Designing a minibinder against FabZ

The target is the 3-hydroxyacyl-[acyl-carrier-protein] dehydratase FabZ from Idiomarina loihiensis.

Target sequence: MKITESGFDIQGVLDLLPHRYPFLLIDRVIETNSKDSLHAIKNVTFNEPMFNGHFPAKPIFPGVLLLEAIAQACGLLGFKITESKKNANDLYLFAGIDNARFKRQVIPGDTVDFFVTFEKERRGIWKFTGRAEVDGDVACTAEIICARREV

Starting binder sequence: SDDNEIVIRADLKKGEVEVKRIFSNLLILVALEPVIDKLMEGYSKEEIERDVEILLRMIKEARGETKVSIEQDGNIITITFSKN

Every structure here is computed, and every verdict on binding is a prediction drawn from those structures rather than a measurement.

The first trial makes the changes Glu16Asp/Glu33Phe. The binder's Glu16, on its second strand, rests against target Lys103. Glu33, on its first helix, hydrogen-bonds to target His54 and the backbone of Gly63 and Val64, and touches Pro62. The variant is a poorer predicted binder and is set aside. Asp16 forms a salt bridge with target Arg101, while Phe33 lies against Gly63, Val64, Leu67 and Phe102. The ring cannot replace the carboxylate's hydrogen bonds, a plausible cost, though either change could be responsible.

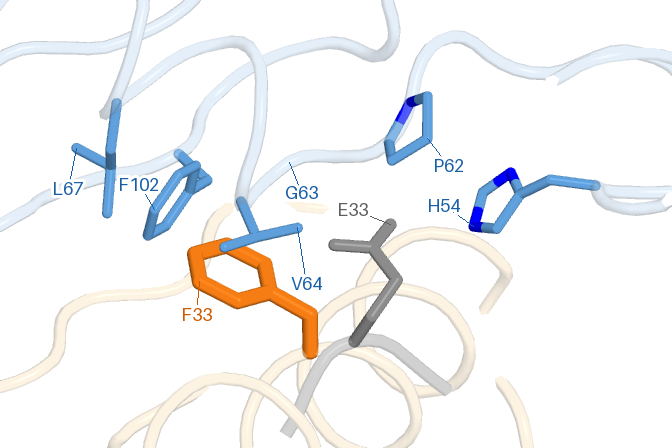
Glu33Phe near target His54, Gly63, Val64 and Phe102, with the old side chain gray, the new one orange and target residues blue. Here and below, any dashes link polar atoms that lie close in one sampled model; the discussion ignores those that don't recur across predictions.

Next comes Ser24Asn/Glu41His. The binder's loop residue Ser24 touches target Phe94 and Ala95 and hydrogen-bonds to the Phe94 backbone; Glu41, on the first helix, makes a salt bridge with target Lys58 and a hydrogen bond to Gln105. Predicted binding is about the same, and neither change is kept. Asn24 reproduces the serine's contacts and His41 hydrogen-bonds to both of the glutamate's partners, so neutral polar contacts may suffice there.

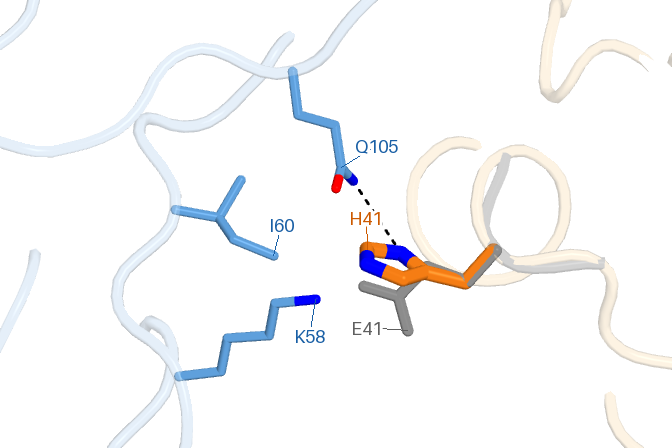
Glu41His with target Lys58, Ile60 and Gln105.

In Val17Arg/Asp37Gly, the binder's strand residue Val17 starts out paired backbone to backbone with target Phe102, and its helical Asp37 hydrogen-bonds to target His54 and touches Phe55. This is a far poorer predicted binder. It has no reliable modelled placement, so no new contacts can be read. Glycine may loosen the helix, or arginine may fit badly beside the aromatic Phe102.

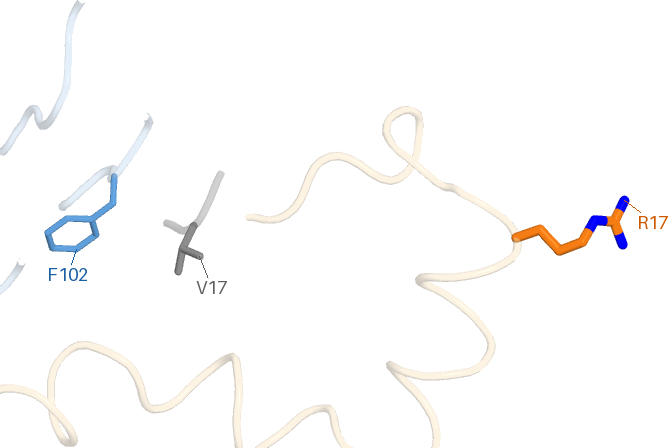
Val17Arg beside target Phe102, with the variant overlaid on the earlier design's pose.

The following trial is Ser24Pro/Val30Arg. Ser24 has its hydrogen bond to the target's Phe94 backbone, while Val30, on the binder's first helix, makes no consistent contact. The result is a better predicted binder and becomes the best design so far. Pro24 gives up the hydrogen bond but stays against Phe94 and Ala95, and Arg30 remains off the interface. The binder's Lys20 gains a backbone hydrogen bond with target Asn99, although some contacts around Gly63 and Val64 are lost. Proline may steady the loop in a useful shape, but its effect cannot be separated from the arginine's.

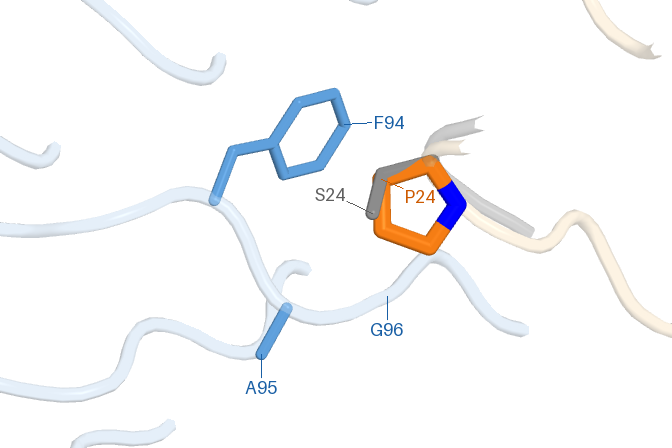
Ser24Pro with target Phe94, Ala95 and Gly96.

Leu56Lys alters a residue on the binder's second helix that does not regularly meet the target. The variant is neither a better nor a poorer predicted binder and is not kept. Lysine makes no lasting contact either, which probably explains the indifference.

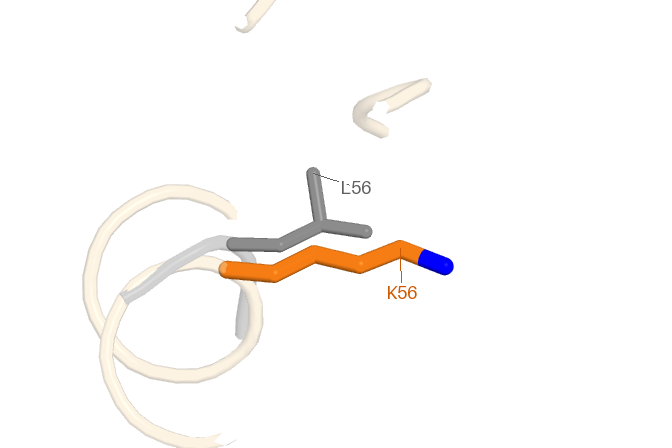
Leu56Lys, with no target residue near enough to draw.

Phe23Pro replaces a binder loop residue that has no stable contact with the target. It gives a better predicted binder, and this is now the best design so far. Pro23 only grazes target Phe94. The binder's Arg21 trades its salt bridge with target Asp98 for a backbone hydrogen bond, and Lys20 loses its link to Asn99. These contacts hardly explain the gain; more likely, adjacent prolines restrict the loop to a shape that suits the target's strand edge.

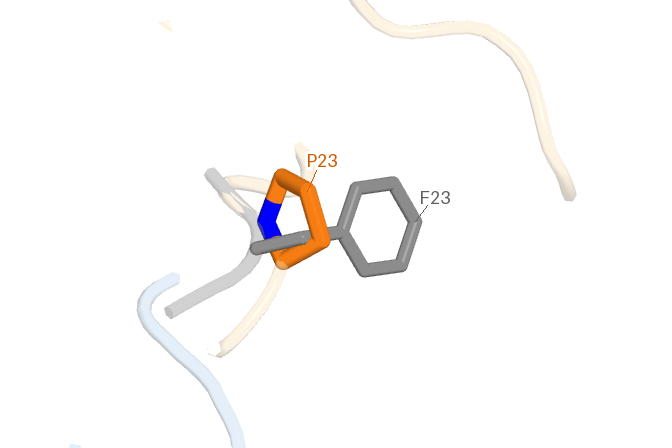
Phe23Pro, with no target residue within drawing distance.

Glu33Tyr/Glu41Trp puts aromatic rings at the binder's Glu33, which sits against target His54, Pro62 and Val64, and at Glu41, which engages Lys58 and Gln105. Predicted binding is far poorer, and the variant is dropped. Its position on the target is too uncertain to describe. Losing both carboxylates while adding so much bulk probably keeps the helix from seating.

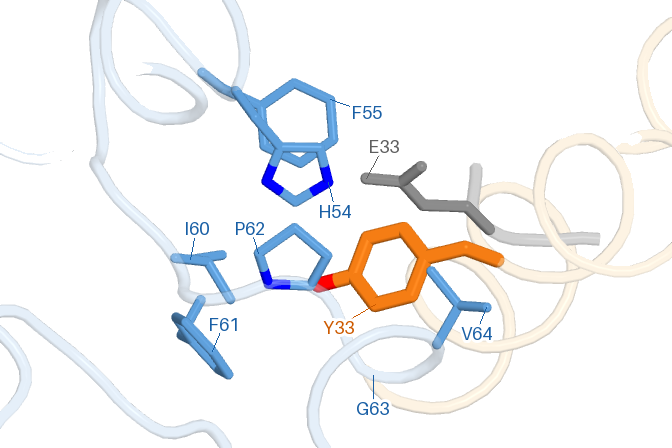
Glu33Tyr with target His54, Phe55 and Ile60 through Val64.

With Glu16Ile/Pro23Tyr, the binder exchanges the glutamate lying against target Lys103 and the proline that brushes Phe94. The pair makes a poorer predicted binder and is discarded. Ile16 touches both Arg101 and Lys103 but offers them no opposite charge. Tyr23 finds no regular partner, and the binder's Lys20 and Arg21 return to the contacts they had with Phe23. Undoing the helpful proline is a likely cause, and the isoleucine may add to it.

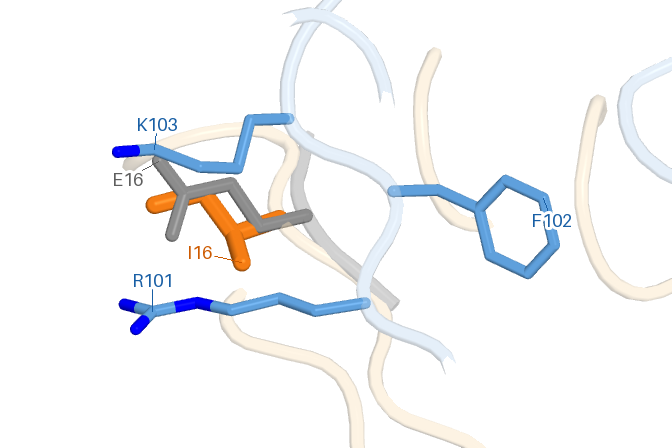
Glu16Ile with target Arg101, Phe102 and Lys103.

The next trial is Glu18Arg/Met40Ala. On the binder's strand, Glu18 forms a salt bridge with target Arg101; on its helix, Met40 lies along the target from Phe102 to Gln105. A far poorer predicted binder results. Arg18 hydrogen-bonds to Asn99 but brings positive charge close to Arg101, and Ala40 no longer holds any contact. Repulsion and lost packing are both credible causes.

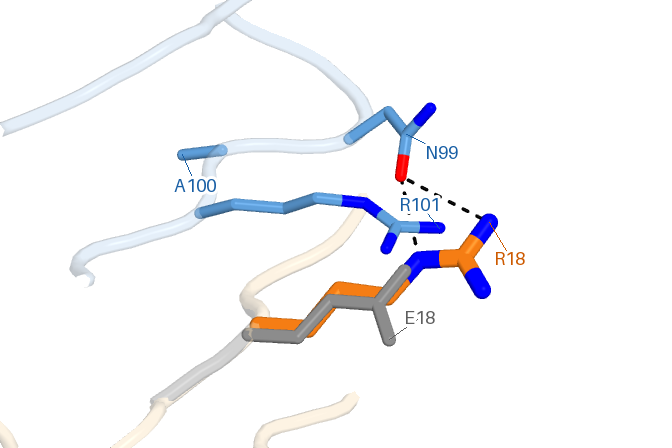
Glu18Arg with target Asn99, Ala100 and Arg101.

Asp37Ser/Ser82Thr follows. At this stage the binder's Asp37 touches target Phe55 and hydrogen-bonds to His54, the Gly63 backbone and, through its own backbone, Gln105. Ser82, on the binder's fourth strand, is off the interface. The variant is a better predicted binder and takes over as the best design so far. Ser37 keeps only the Phe55 contact and Thr82 makes none, while the binder's Lys20 regains its backbone bond with Asn99 and Arg21 its salt bridge with Asp98. Serine may relieve crowding of negative charge beside the binder's Glu33, or threonine may favor the strand; this trial cannot tell which.

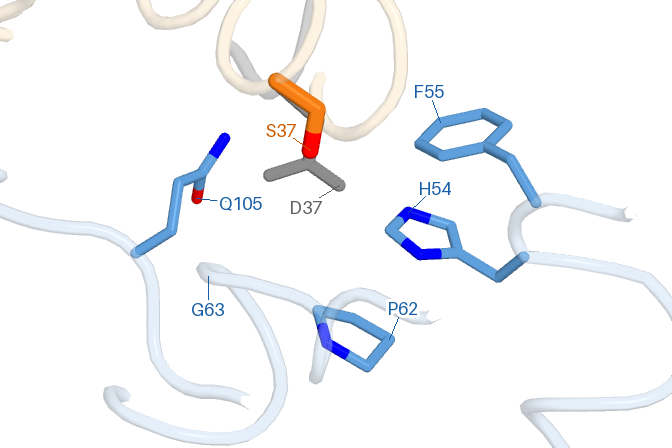
Asp37Ser with target His54, Phe55, Pro62, Gly63 and Gln105.

Met40Ser, made alone, shortens the binder side chain that spans target Phe102, Lys103, Arg104 and Gln105. It yields a poorer predicted binder, so methionine stays. Ser40 reaches only Gln105. Together with the earlier alanine variant, this suggests the position needs a long, largely nonpolar side chain to cover that stretch.

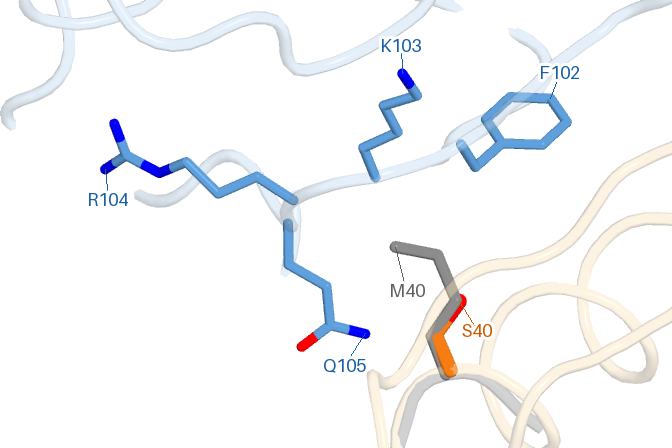
Met40Ser with target Phe102 through Gln105.

Glu18Ile/Lys20Arg changes the binder's salt-bridge partner for target Arg101 and the loop residue whose backbone pairs with Asn99. Predicted binding is essentially unchanged, and the pair is not adopted. Ile18 still lies against Arg101, and Arg20 touches and hydrogen-bonds to Asn99. The salt bridge at position 18 thus looks dispensable, unless Arg20 is making up for it.

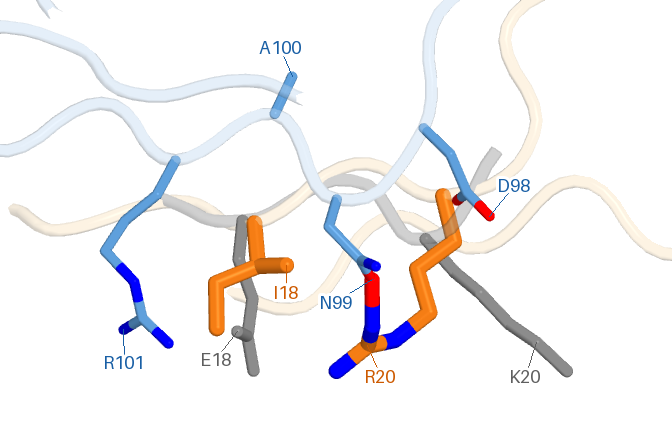
Glu18Ile and Lys20Arg with target Asp98 through Arg101.

Glu33Asp shortens the binder's acid that hydrogen-bonds to target His54 and the backbone of Gly63 and Val64. The variant is a comparable predicted binder, and glutamate is retained. Asp33 keeps the packing and the bonds to His54 and Gly63, losing just the bond to Val64. The carboxylate appears to matter more than its exact reach.

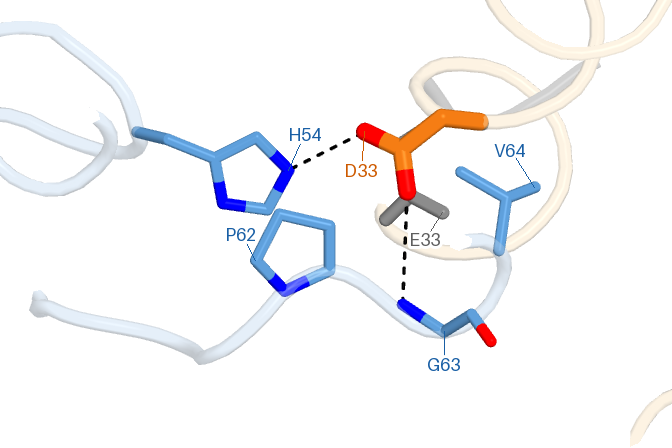
Glu33Asp with target His54, Pro62, Gly63 and Val64.

In Ile22Thr/Leu29Tyr, the binder's loop residue Ile22 initially meets target Ile97 through both packing and backbone hydrogen bonding, and Leu29, on the first helix, touches Val64. The outcome is a far poorer predicted binder. Thr22 preserves the Ile97 contacts and Tyr29 reaches Phe94 as well as Val64, so the contacts alone do not account for the drop. This greasy patch may be a poor home for hydroxyl groups, or too tight for tyrosine.

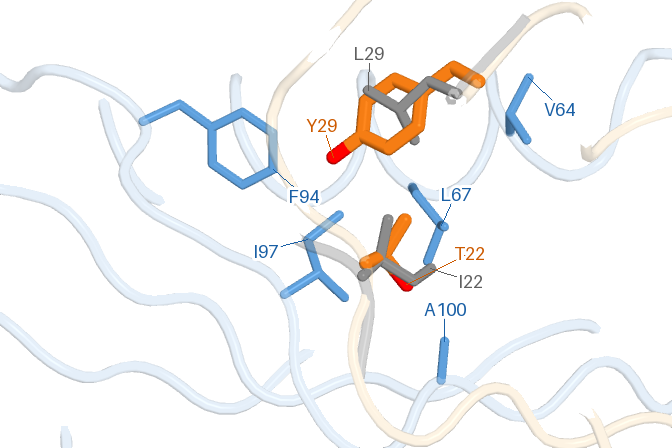
Ile22Thr and Leu29Tyr with target Val64, Leu67, Phe94, Ile97 and Ala100.

Arg21Lys swaps the binder loop residue that forms a salt bridge with target Asp98. The prediction stays about level, and arginine remains. Lys21 makes the same bridge, so either positive side chain seems to serve.

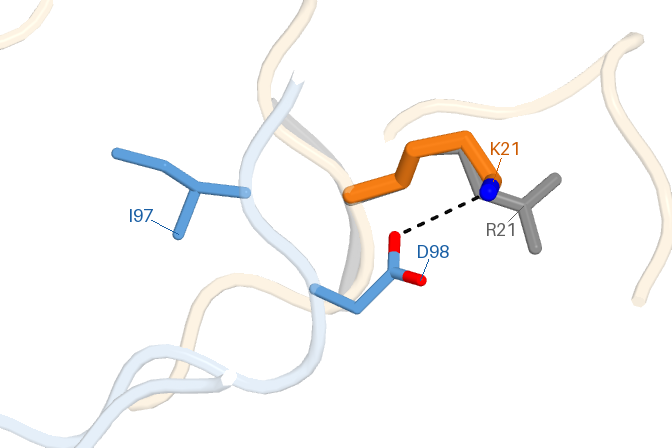
Arg21Lys with target Ile97 and Asp98.

Ile36Trp enlarges a residue on the binder's first helix that rests on target Phe102. This single change makes a far poorer predicted binder. Trp36 touches Gly63 and Val64 as well as Phe102, but the binder loses contacts from Glu33 to Val64, Ser37 to Phe55 and Lys20 to Asn99. The large ring probably wedges the helix out of position.

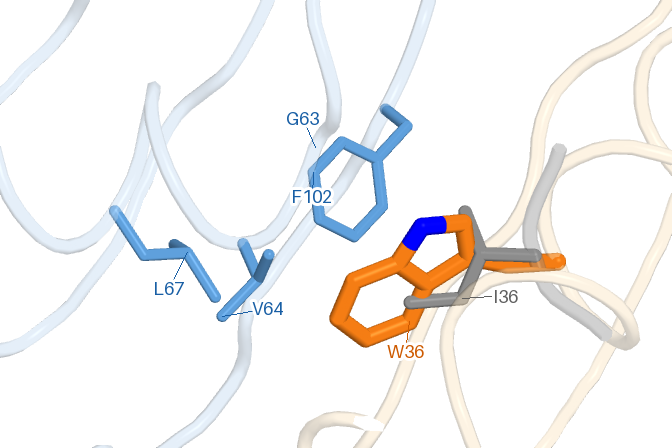
Ile36Trp with target Gly63, Val64, Leu67 and Phe102.

Glu16Val/Ile36Phe revisits the binder residues that lie against target Lys103 and Phe102, respectively. It too is a far poorer predicted binder. Val16 touches Arg101 and Lys103, and Phe36 adds Val64 to its Phe102 contact. Given the tryptophan result, aromatic bulk at position 36 is the likelier culprit, although the lost charge at 16 could contribute.

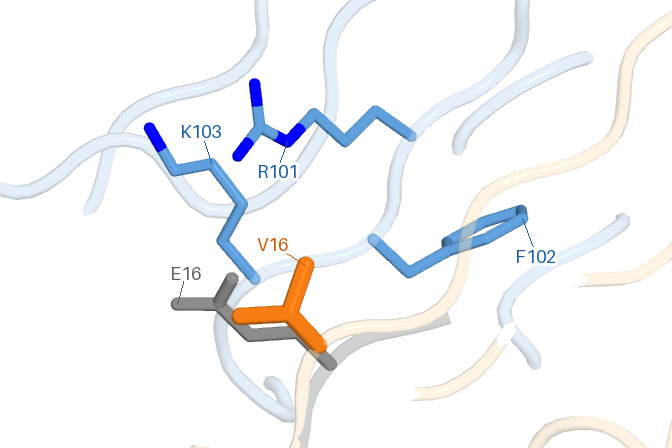
Glu16Val with target Arg101, Phe102 and Lys103.

Glu33Lys/Ser37Asp reverses the charge of the binder residue bonded to target His54, Gly63 and Val64, and restores aspartate where serine touches Phe55. The variant is a poorer predicted binder and is not carried forward. Lys33 touches Pro62 and Val64 without the former hydrogen bonds, while Asp37 bonds to the Gly63 backbone and Gln105. Lysine cannot accept hydrogen bonds as a carboxylate does, which may explain the loss, but the trial also undoes part of an earlier gain.

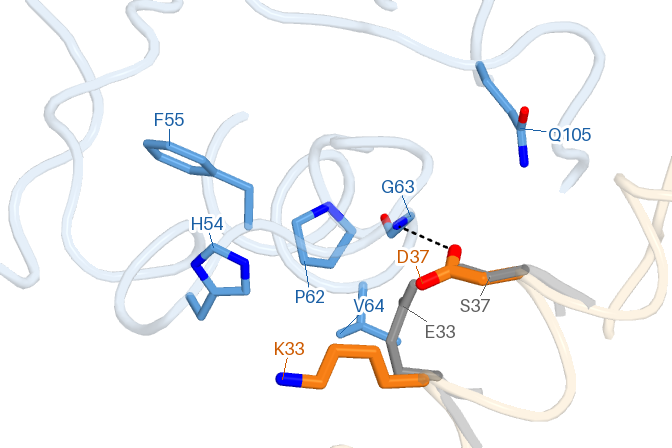
Glu33Lys and Ser37Asp with target His54, Phe55, Pro62, Gly63, Val64 and Gln105.

Gly15Arg adds a side chain on the binder's second strand, where glycine only skims target Phe102 and Lys103. Predicted binding is much the same, and glycine stays. Arg15 is equally marginal, presumably because the position lies at the rim of the interface.

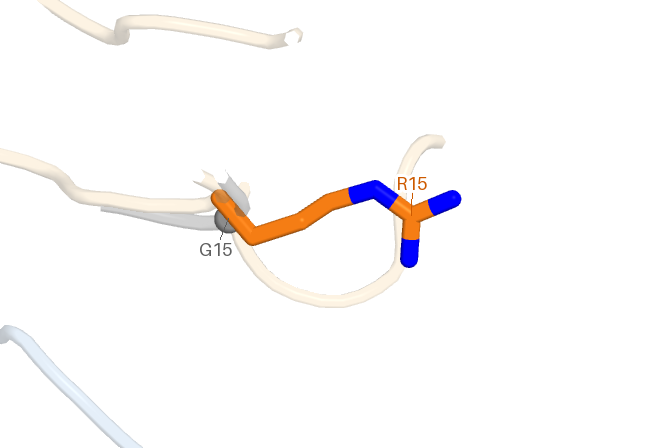
Gly15Arg, with no target residue close enough to be shown.

The best design overall carries Phe23Pro/Ser24Pro/Val30Arg/Asp37Ser/Ser82Thr. It is a far better predicted binder than the start, with a confidently modelled interface.

Final binder sequence: SDDNEIVIRADLKKGEVEVKRIPPNLLILRALEPVISKLMEGYSKEEIERDVEILLRMIKEARGETKVSIEQDGNIITITFTKN

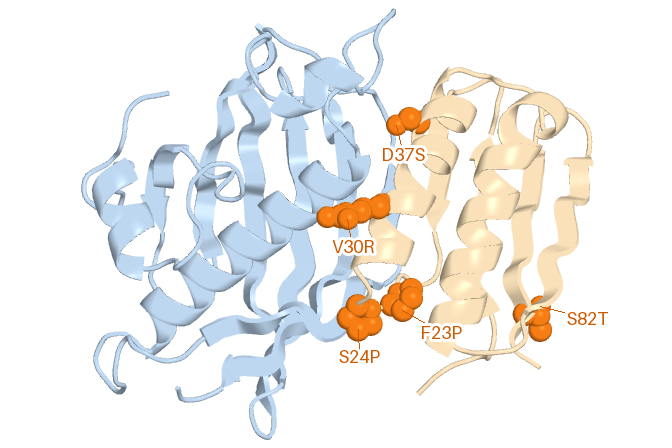
The whole final complex, with the target pale blue, the binder pale orange and side chains that differ from the start as orange spheres.

For this target, the predictions favor a binder that runs a strand and loop along the target's Ile97 to Phe102, with backbone hydrogen bonds from binder positions 17, 19, 20 and 22. Arginine or lysine at 21 suits target Asp98. Glutamate at 18 complements Arg101, with isoleucine tolerated alongside Arg20, while a positive charge there is suspect. Glutamate is also the safest choice at 16, though its replacements are never tested alone. The loop beside target Phe94 and Ala95 does best with prolines at 23 and 24, and only the one at 23 is shown to help by itself.

On the binder's first helix, the predictions favor a carboxylate at 33 facing target His54 and the Gly63 backbone, a compact aliphatic residue at 36 against Phe102, and methionine at 40 along Phe102 to Gln105. Serine at 37 and a polar residue at 41, near Lys58 and Gln105, fit well, on the evidence of paired changes. The clearest things to avoid are an aromatic ring at 36 and a short side chain at 40. Aromatic or positive residues at 33, tryptophan at 41, arginine at 17, glycine at 37 and polar replacements for Ile22 and Leu29 appear only in poorer predicted binders, though always with a second change that may share the blame.